# Editing an antibody against an Actinoplanes DUF222 protein

A loop histidine, surrounded by antibody residues from both chains, marks this mostly helical site on the target, a DUF222 domain-containing protein from Actinoplanes. The binder is an antibody Fv, numbered sequentially along each chain. All structures are modelled, so every binding effect is a prediction rather than a measurement.

Target sequence: MSDFTVSIERLLTQVHHWEERRWSQPAGPVTRAQAVFALAQQLADLGAEAEKTPAREVPFVHAMVLPDQLRVLAADIMAAGPPPELLTRATTAVTETRSAL

Starting design, the first lead: VH: EVQLLESGGGLVQPGGSLRLSCAASGFTFSSYAMSWVRQAPGKGLEWVSSILDDGSDTYYADSVKGRFTISRDNSKNTLYLQMNSLRAEDTAVYYCARYSFNPITFYLVMDVWGQGTTVTVSS VL: QAVLTQPASLSASPGASASLTCTLRSGINVGSYNIYWYQQKPGSPPQYLLRYYSDSKKQQGSGVPSRFSGSKDASANAGILLISGLQSEDEADYYCMILYGGRDVFGGGTKLTVL

Predicted structure:
């Protein structure tokens, strides 16, 4: 598995069982939900860069939807055939977010 | 061959305690999140508890929260379930299961299960 | 009110098809969930069969025959496990599961009998 795939696996495993209360806990100056939502937008932007398409806003629905949004966005990045430096940027975004949780 | 083997089941009185073990072999145990799933006689499956690969966090079903403690010893490739304040409704076959991550779809699946160990809570 | 509801039993003939339903509670939209399916034979632990979200977002378990497939019936708010070309070895209990509220929630199971 690539470093990106490993980093996403660790994040998704960590949050798999999170209930609403867990998502509302702080991650520095923001909530965990806000931190992970910001990551979702970063991954969407990287996916759009890899596809050479315009960036689109990730809709905020509910904290409990965030894991599924991350799965779709990660799969979209990998399906786009991303260059190694783009994968490094994505991996850094995931690991930095995860370290704040 | 990837295997999980539960032990420690038995007959116990209401209010009693029991500790289940799950021995893992054939894979790098410390790289996988694990769970306990139980099945009451003639009934369906019920998720009980899960633990991260390094033991840094744990999760419980409401029905067992405060009474059961999941833990792991990665040096012994063993998962545990400490069950306290047992009730008749805890009577079940207890399975340990491994979460596997699909690197294409990014979903977790309980793909490897043990044979189960039977806990009977009866006066 | 149960999160997932499955019929207790279903019978079908060898060579026929069986359609096993997993109905979500009112207020939980089947379109928003991955539906996981497990098979359990008597005296054995459950075995993962497949996961279905949509035709483009699905996964077959390792070694699971292609005659097992997933789908959804939006009008019934249900996940569907279809088993075609039924064989005697398909006689088993079948459980659906979703990740709901941070929990792995199972249905009550369907006992499939192959006559």
């Amino acid at each position: 598995m690539s470093d990106f795939t490993v980093s996403i696996e660790r994040l998704l495993t960590q949050v798999h069982h999170w209930e609403e209360r867990r998502w509302s806990q702080p991650a520095g100056p923001v909530t965990r939900a806000q931190a992970v939502f910001a990551l979702a937008q970063q991954l969407a932007d990287l996916g759009a860069e890899a596809e050479k398409t315009p960036a689109r806003e990730v809709p905020f629905v509910h904290a409990m939807v965030l894991p599924d949004q991350l799965r779709v966005l990660a799969a979209d990045i990998m399906a786009a055939g991303p260059p190694p430096e783009l994968l490094t940027r994505a991996t850094t975004a995931v690991t930095e977010t995860r370290s704040a949780l | 061959e990837v295997q999980l083997l539960e032990s420690g089941g038995g007959l116990v009185q209401p209010g009693g305690s029991l500790r289940l073990s799950c021995a893992a072999s054939g894979f790098t145990f410390s790289s996988y999140a694990m769970s306990w799933v139980r099945q009451a006689p003639g009934k369906g499956l019920e998720w009980v508890s899960s633990i991260l690969d390094d033991g840094s966090d744990t999760y419980y079903a409401d029905s067992v929260k405060g009474r059961f403690t999941i833990s792991r010893d990665n040096s012994k490739n063993t998962l545990y379930l400490q069950m306290n304040s047992l009730r008749a409704e805890d009577t079940a076959v207890y399975y340990c299961a491994r979460y596997s991550f699909n690197p294409i779809t990014f979903y977790l699946v309980m793909d490897v299960w043990g044979q189960g160990t039977t806990v009977t809570v009866s006066s | 009110q149960a999160v997932l509801t499955q019929p207790a039993s279903l019978s079908a003939s060898p060579g026929a098809s069986a359609s096993l339903t997993c109905t979500l509670r009112s207020g939980i939209n089947v379109g928003s969930y991955n539906i996981y399916w497990y098979q359990q034979k008597p005296g054995s632990p459950p075995q993962y069969l497949l996961r279905y979200y949509s035709d483009s977002k699905k996964q077959q378990g390792s070694g699971v025959p292609s005659r097992f497939s997933g789908s959804k019936d939006a009008s019934a708010n249900a996940g569907i496990l279809l088993i075609s070309g039924l064989q005697s070895e398909d006689e088993a209990d079948y459980y659906c599961m979703i990740l709901y509220g941070g929990r792995d929630v199972f249905g009550g199971g369907t006992k499939l009998t192959v006559l």

## Heavy-chain Phe101Leu

If the current lead acquires Phe101Leu in CDR-H3, which way does binding move?

Prediction: Sharply downward. Phenylalanine rests against target Met1, Ile8 and Glu9, whereas leucine only grazes Glu9. Heavy-chain contacts with target Trp18 and Arg22 also disappear. The patch seems to need the ring's broad surface.

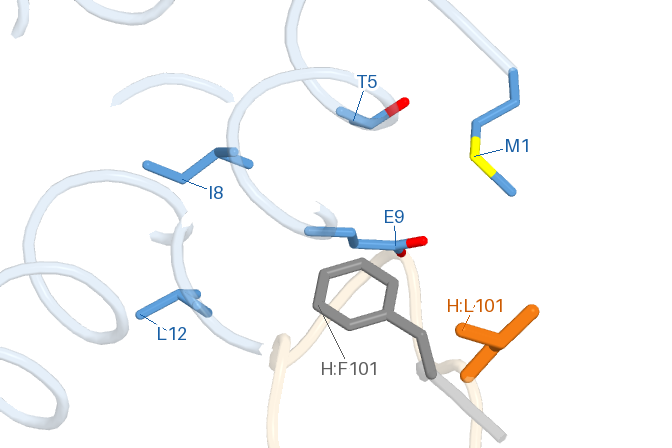
Heavy-chain Phe101Leu, old side chain gray and new orange, with target Met1, Thr5, Ile8, Glu9 and Leu12 in blue. Dashes in these pictures mark polar contacts in a single prediction; the text follows the consensus of the predictions, so the two can differ.

## Light-chain Asp104Tyr

Does Asp104Tyr in CDR-L3 leave binding better or worse than the current lead's?

Prediction: Far worse. Aspartate hydrogen-bonds to target His16, but the mutant cannot be placed reliably on the target. A bulky ring may not fit where the small acid sits.

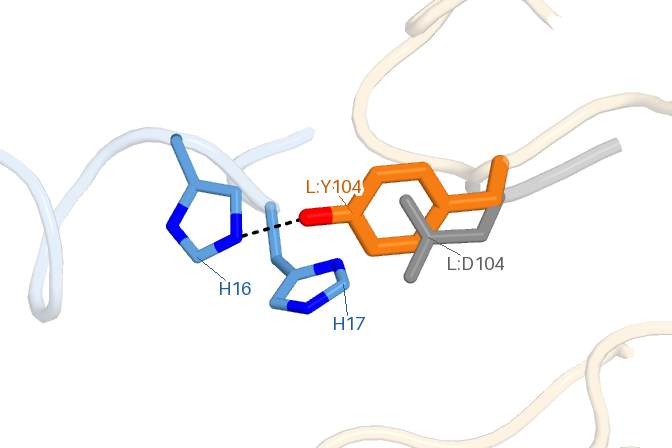
Light-chain Asp104Tyr with target His16 and His17.

## Heavy-chain Leu108Val

Does the CDR-H3 mutant Leu108Val retain, exceed or fall short of the current lead's binding?

Prediction: It falls far short. Leucine lies against target Thr13 and His16; valine loses both and merely brushes Arg71, probably because it is too short. New light-chain contacts with target Val65 and Asp68 do not compensate.

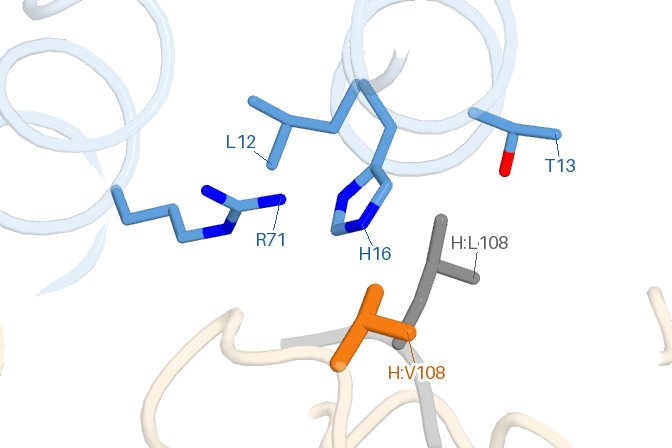
Heavy-chain Leu108Val with target Leu12, Thr13, His16 and Arg71.

## Heavy-chain Phe101Thr

Suppose the current lead takes Phe101Thr in CDR-H3: where does binding go?

Prediction: Downward. Threonine gives up the packing on target Met1, Ile8 and Glu9, keeping only a faint touch on Glu9, and heavy-chain Asp53 loses its salt bridge to target Arg10. Both polar and aliphatic replacements lose ground, suggesting that the ring's shape matters.

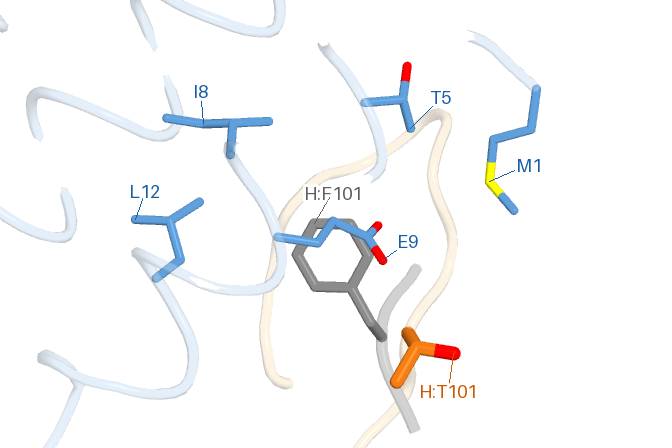
Heavy-chain Phe101Thr with target Met1, Thr5, Ile8, Glu9 and Leu12.

## Light-chain Tyr53Lys

Is binding better or worse than the current lead's with Tyr53Lys in CDR-L2?

Prediction: Better. Tyrosine has no lasting contact, while lysine forms a salt bridge with target Asp68, a charge pairing that plausibly explains the gain. Heavy-chain Tyr107 adds a hydrogen bond to the same aspartate, although heavy-chain Lys65 loses its bridge to target Glu19. This mutant becomes the current lead.

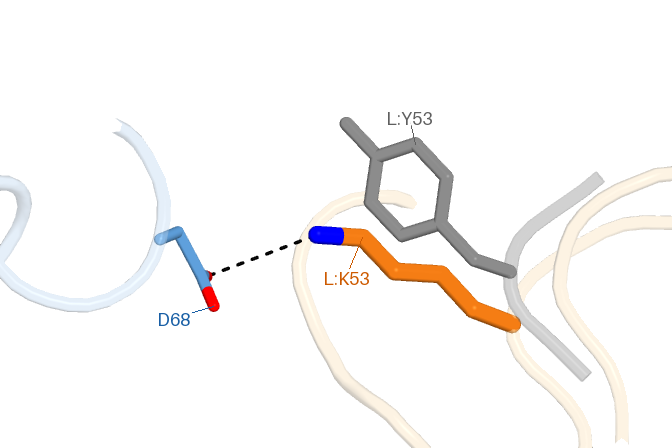
Light-chain Tyr53Lys with target Asp68.

## Light-chain Leu99Tyr

Does the CDR-L3 mutant Leu99Tyr match, surpass or trail the current lead?

Prediction: It trails by a wide margin. Leucine sits against target His16; tyrosine keeps that contact and adds a hydrogen bond to the histidine's backbone. The contacts do not explain the loss, though the larger ring may crowd the site.

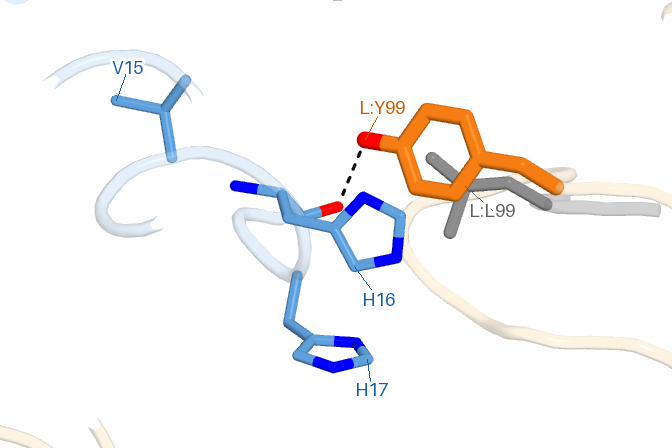
Light-chain Leu99Tyr with target Val15, His16 and His17.

## Light-chain Lys57Asp

If Lys57Asp enters CDR-L2 of the current lead, which way does binding shift?

Prediction: Upward. Lysine only skims target Val72 and aspartate has no steady partner, so direct contacts offer no explanation. Reversing the charge may suit a surface that includes target Arg71. Elsewhere, heavy-chain Tyr99 and Phe101 gain packing on target His16 and Met1 respectively, while heavy-chain Tyr107 loses its bond to target Asp68. The edit joins Tyr53Lys in the current lead.

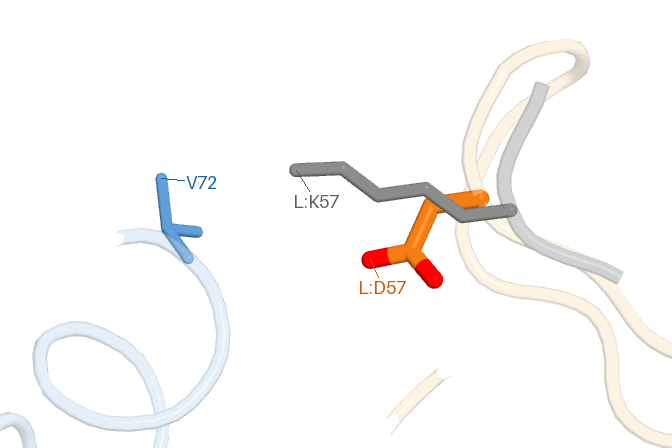
Light-chain Lys57Asp with target Val72.

## Light-chain Asn34His

Does Asn34His in CDR-L1 make the current lead bind better or worse?

Prediction: Neither; binding looks about equal. Both side chains scarcely reach target Asp68. Heavy-chain Tyr107 regains its hydrogen bond to that residue, while heavy-chain Phe101 lets go of target Met1. The edit is not kept.

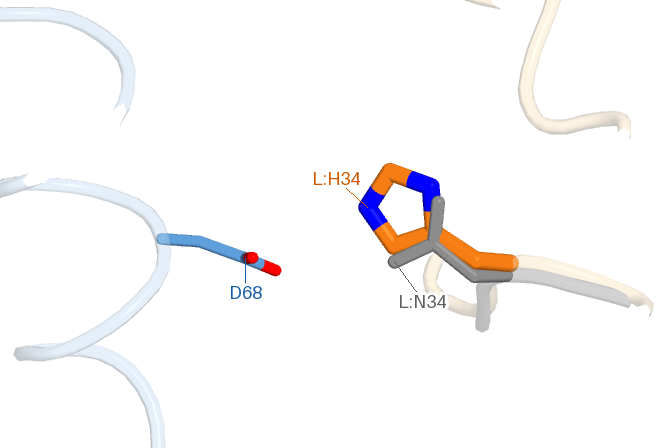
Light-chain Asn34His with target Asp68.

## Heavy-chain Tyr99Arg

Does the CDR-H3 mutant Tyr99Arg retain, exceed or fall short of the current lead's binding?

Prediction: It falls far short. Tyrosine presses against target His16 and hydrogen-bonds to His17, whereas arginine offers only a hydrogen bond to His16. A flexible, charged side chain seems a poor substitute for a ring that engages both histidines.

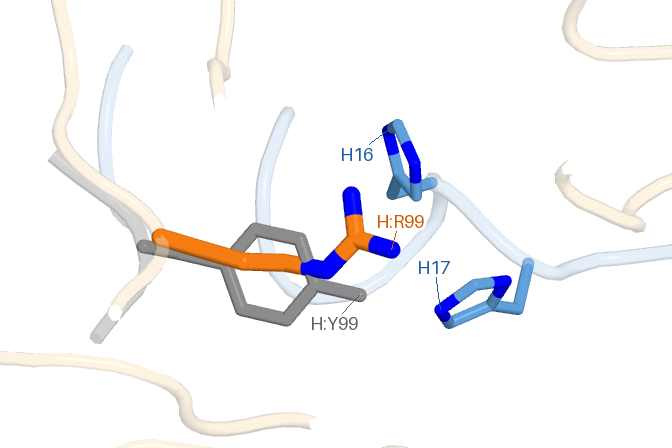
Heavy-chain Tyr99Arg with target His16 and His17.

## Heavy-chain Phe106His

Where does binding head if the current lead acquires Phe106His in CDR-H3?

Prediction: Steeply downward. Phenylalanine nestles among target Thr5, Ile8, Arg71, Ala74 and Ala75, and its backbone hydrogen-bonds to Arg71. The mutant has no dependable modelled placement; histidine is probably too polar for this largely nonpolar pocket.

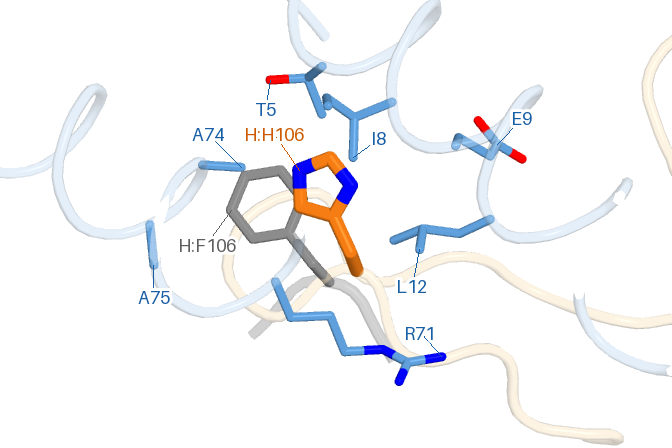
Heavy-chain Phe106His, overlaid on the earlier design's pose, with target Thr5, Ile8, Arg71, Ala74 and Ala75.

## Heavy-chain Phe106Ile

With Phe106Ile at the same position, is binding better or worse than the current lead's?

Prediction: Much worse. The mutant's position on the target is uncertain, so its contacts cannot be read. Isoleucine is hydrophobic but branched, suggesting that the pocket around target Ile8 and Ala75 also needs a flat ring.

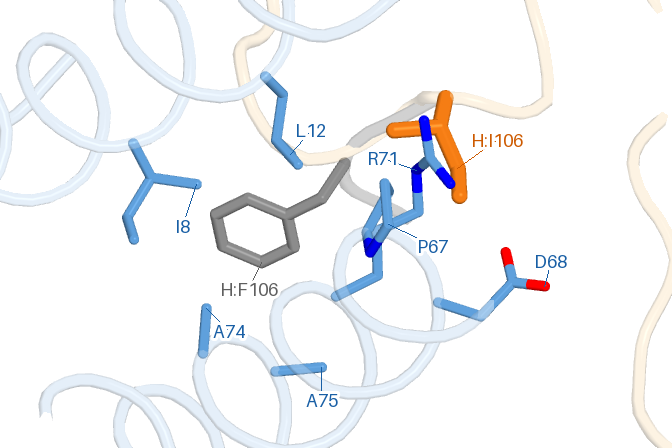
Heavy-chain Phe106Ile, overlaid on the earlier design's pose, with target Ile8, Leu12, Arg71, Ala74 and Ala75.

## Heavy-chain Tyr59Ala

Does the CDR-H2 mutant Tyr59Ala equal, exceed or trail the current lead?

Prediction: It roughly equals it. Tyrosine hydrogen-bonds to the backbone of target Gln14 and covers His17, Trp18 and Arg22; alanine keeps only His17. Hydrogen bonds from heavy-chain Thr58 to target Arg22 and from light-chain Asp104 to target His16 also vanish. The contacts leave this tolerance unexplained, a reminder that a well-connected residue can be dispensable. The lead is unchanged.

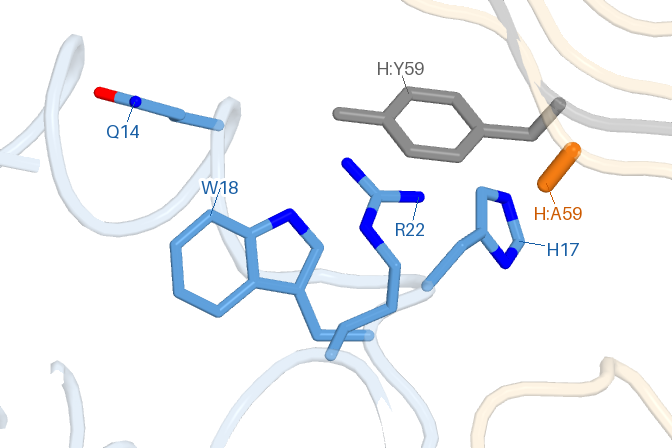
Heavy-chain Tyr59Ala with target Gln14, His17, Trp18 and Arg22.

## Heavy-chain Tyr107Phe

Suppose the current lead takes Tyr107Phe in CDR-H3: which way does binding move?

Prediction: Probably nowhere. Either ring leans on target Arg71 and no other contact changes, so the hydroxyl appears to add little. The lead keeps tyrosine.

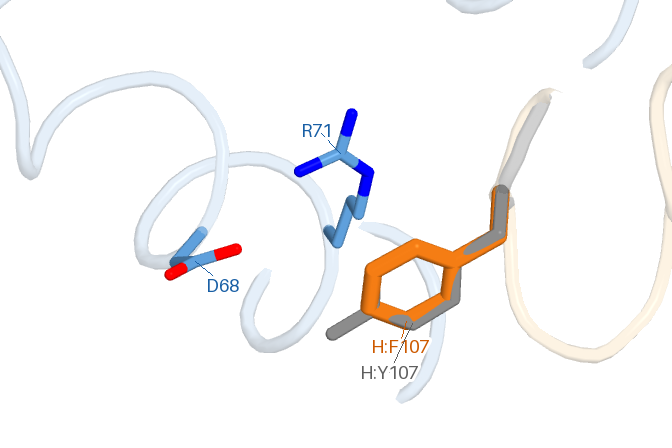
Heavy-chain Tyr107Phe with target Asp68 and Arg71.

## Heavy-chain Phe106Tyr

Does Phe106Tyr in CDR-H3 leave binding better or worse than the current lead's?

Prediction: Far worse. Tyrosine preserves most of phenylalanine's contacts, trading target Thr5 for Leu12, which hardly accounts for the drop. A likely cost is burying a hydroxyl in a snug, nonpolar pocket.

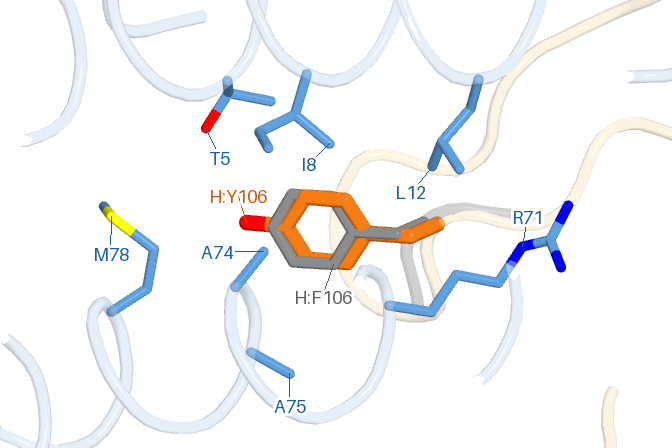
Heavy-chain Phe106Tyr with target Thr5, Ile8, Leu12, Arg71, Ala74, Ala75 and Met78.

## Heavy-chain Ser31Gly

Does the CDR-H1 mutant Ser31Gly retain, exceed or fall short of the current lead's binding?

Prediction: It retains about the same binding. Serine and glycine each make only glancing contact with target Glu9, consistent with a peripheral position. The edit is not carried forward.

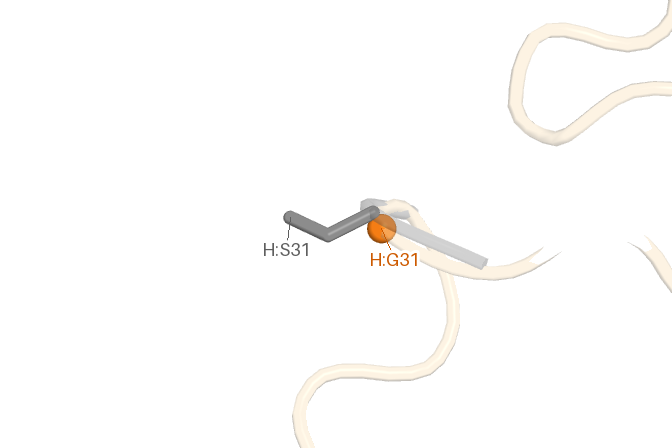
Heavy-chain Ser31Gly, with no target residue near enough to draw.

## Heavy-chain Tyr107Thr

If the current lead acquires Tyr107Thr in CDR-H3, where does binding go?

Prediction: Upward. Threonine, like tyrosine, rests against target Arg71. Light-chain Asn34 now hydrogen-bonds to target Asp68 and Arg71, and heavy-chain Phe106 reaches target Met78 while losing its backbone bond to Arg71. Heavy-chain Thr58 and Tyr59 release target Arg22. Since phenylalanine here is neutral, removing the ring may be what lets neighbours settle closer. The edit is kept.

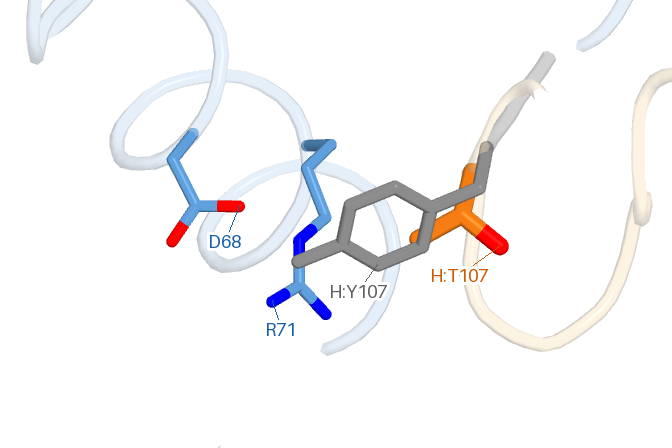
Heavy-chain Tyr107Thr with target Asp68 and Arg71.

## What this target wants from a binder

The best design overall combines light-chain Tyr53Lys + Lys57Asp with heavy-chain Tyr107Thr. It is predicted to bind far better than the start, with a confidently modelled interface.

Final design: VH: EVQLLESGGGLVQPGGSLRLSCAASGFTFSSYAMSWVRQAPGKGLEWVSSILDDGSDTYYADSVKGRFTISRDNSKNTLYLQMNSLRAEDTAVYYCARYSFNPITFTLVMDVWGQGTTVTVSS VL: QAVLTQPASLSASPGASASLTCTLRSGINVGSYNIYWYQQKPGSPPQYLLRYKSDSDKQQGSGVPSRFSGSKDASANAGILLISGLQSEDEADYYCMILYGGRDVFGGGTKLTVL

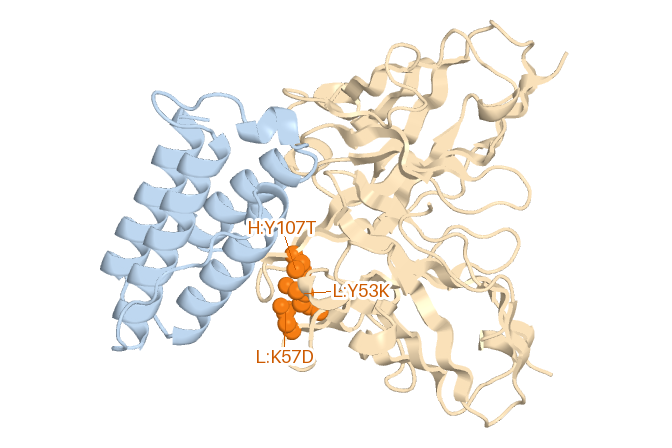
The whole final complex, target pale blue and binder pale orange, with side chains that differ from the start as orange spheres.

The predictions favor a closely fitted hydrophobic CDR-H3: heavy-chain Phe106 among target Ile8, Ala74, Ala75 and Met78, heavy-chain Phe101 over target Met1 and Glu9, and heavy-chain Leu108 against target Thr13 and His16. Around target His16 and His17, they favor aromatic heavy-chain Tyr99, aliphatic light-chain Leu99 and small, acidic light-chain Asp104.

They also favor complementary charges. In the final model, light-chain Lys53 pairs with target Asp68 and light-chain Asp57 with target Arg71, alongside a compact heavy-chain Thr107.

Heavy-chain positions 31 and 59 and light-chain position 34 appear to tolerate the edits tried. The changes to avoid, by these predictions, are shrinking heavy-chain Phe101 or Leu108, altering the shape or polarity of heavy-chain Phe106, and placing arginine or extra tyrosines against the target's histidine pair.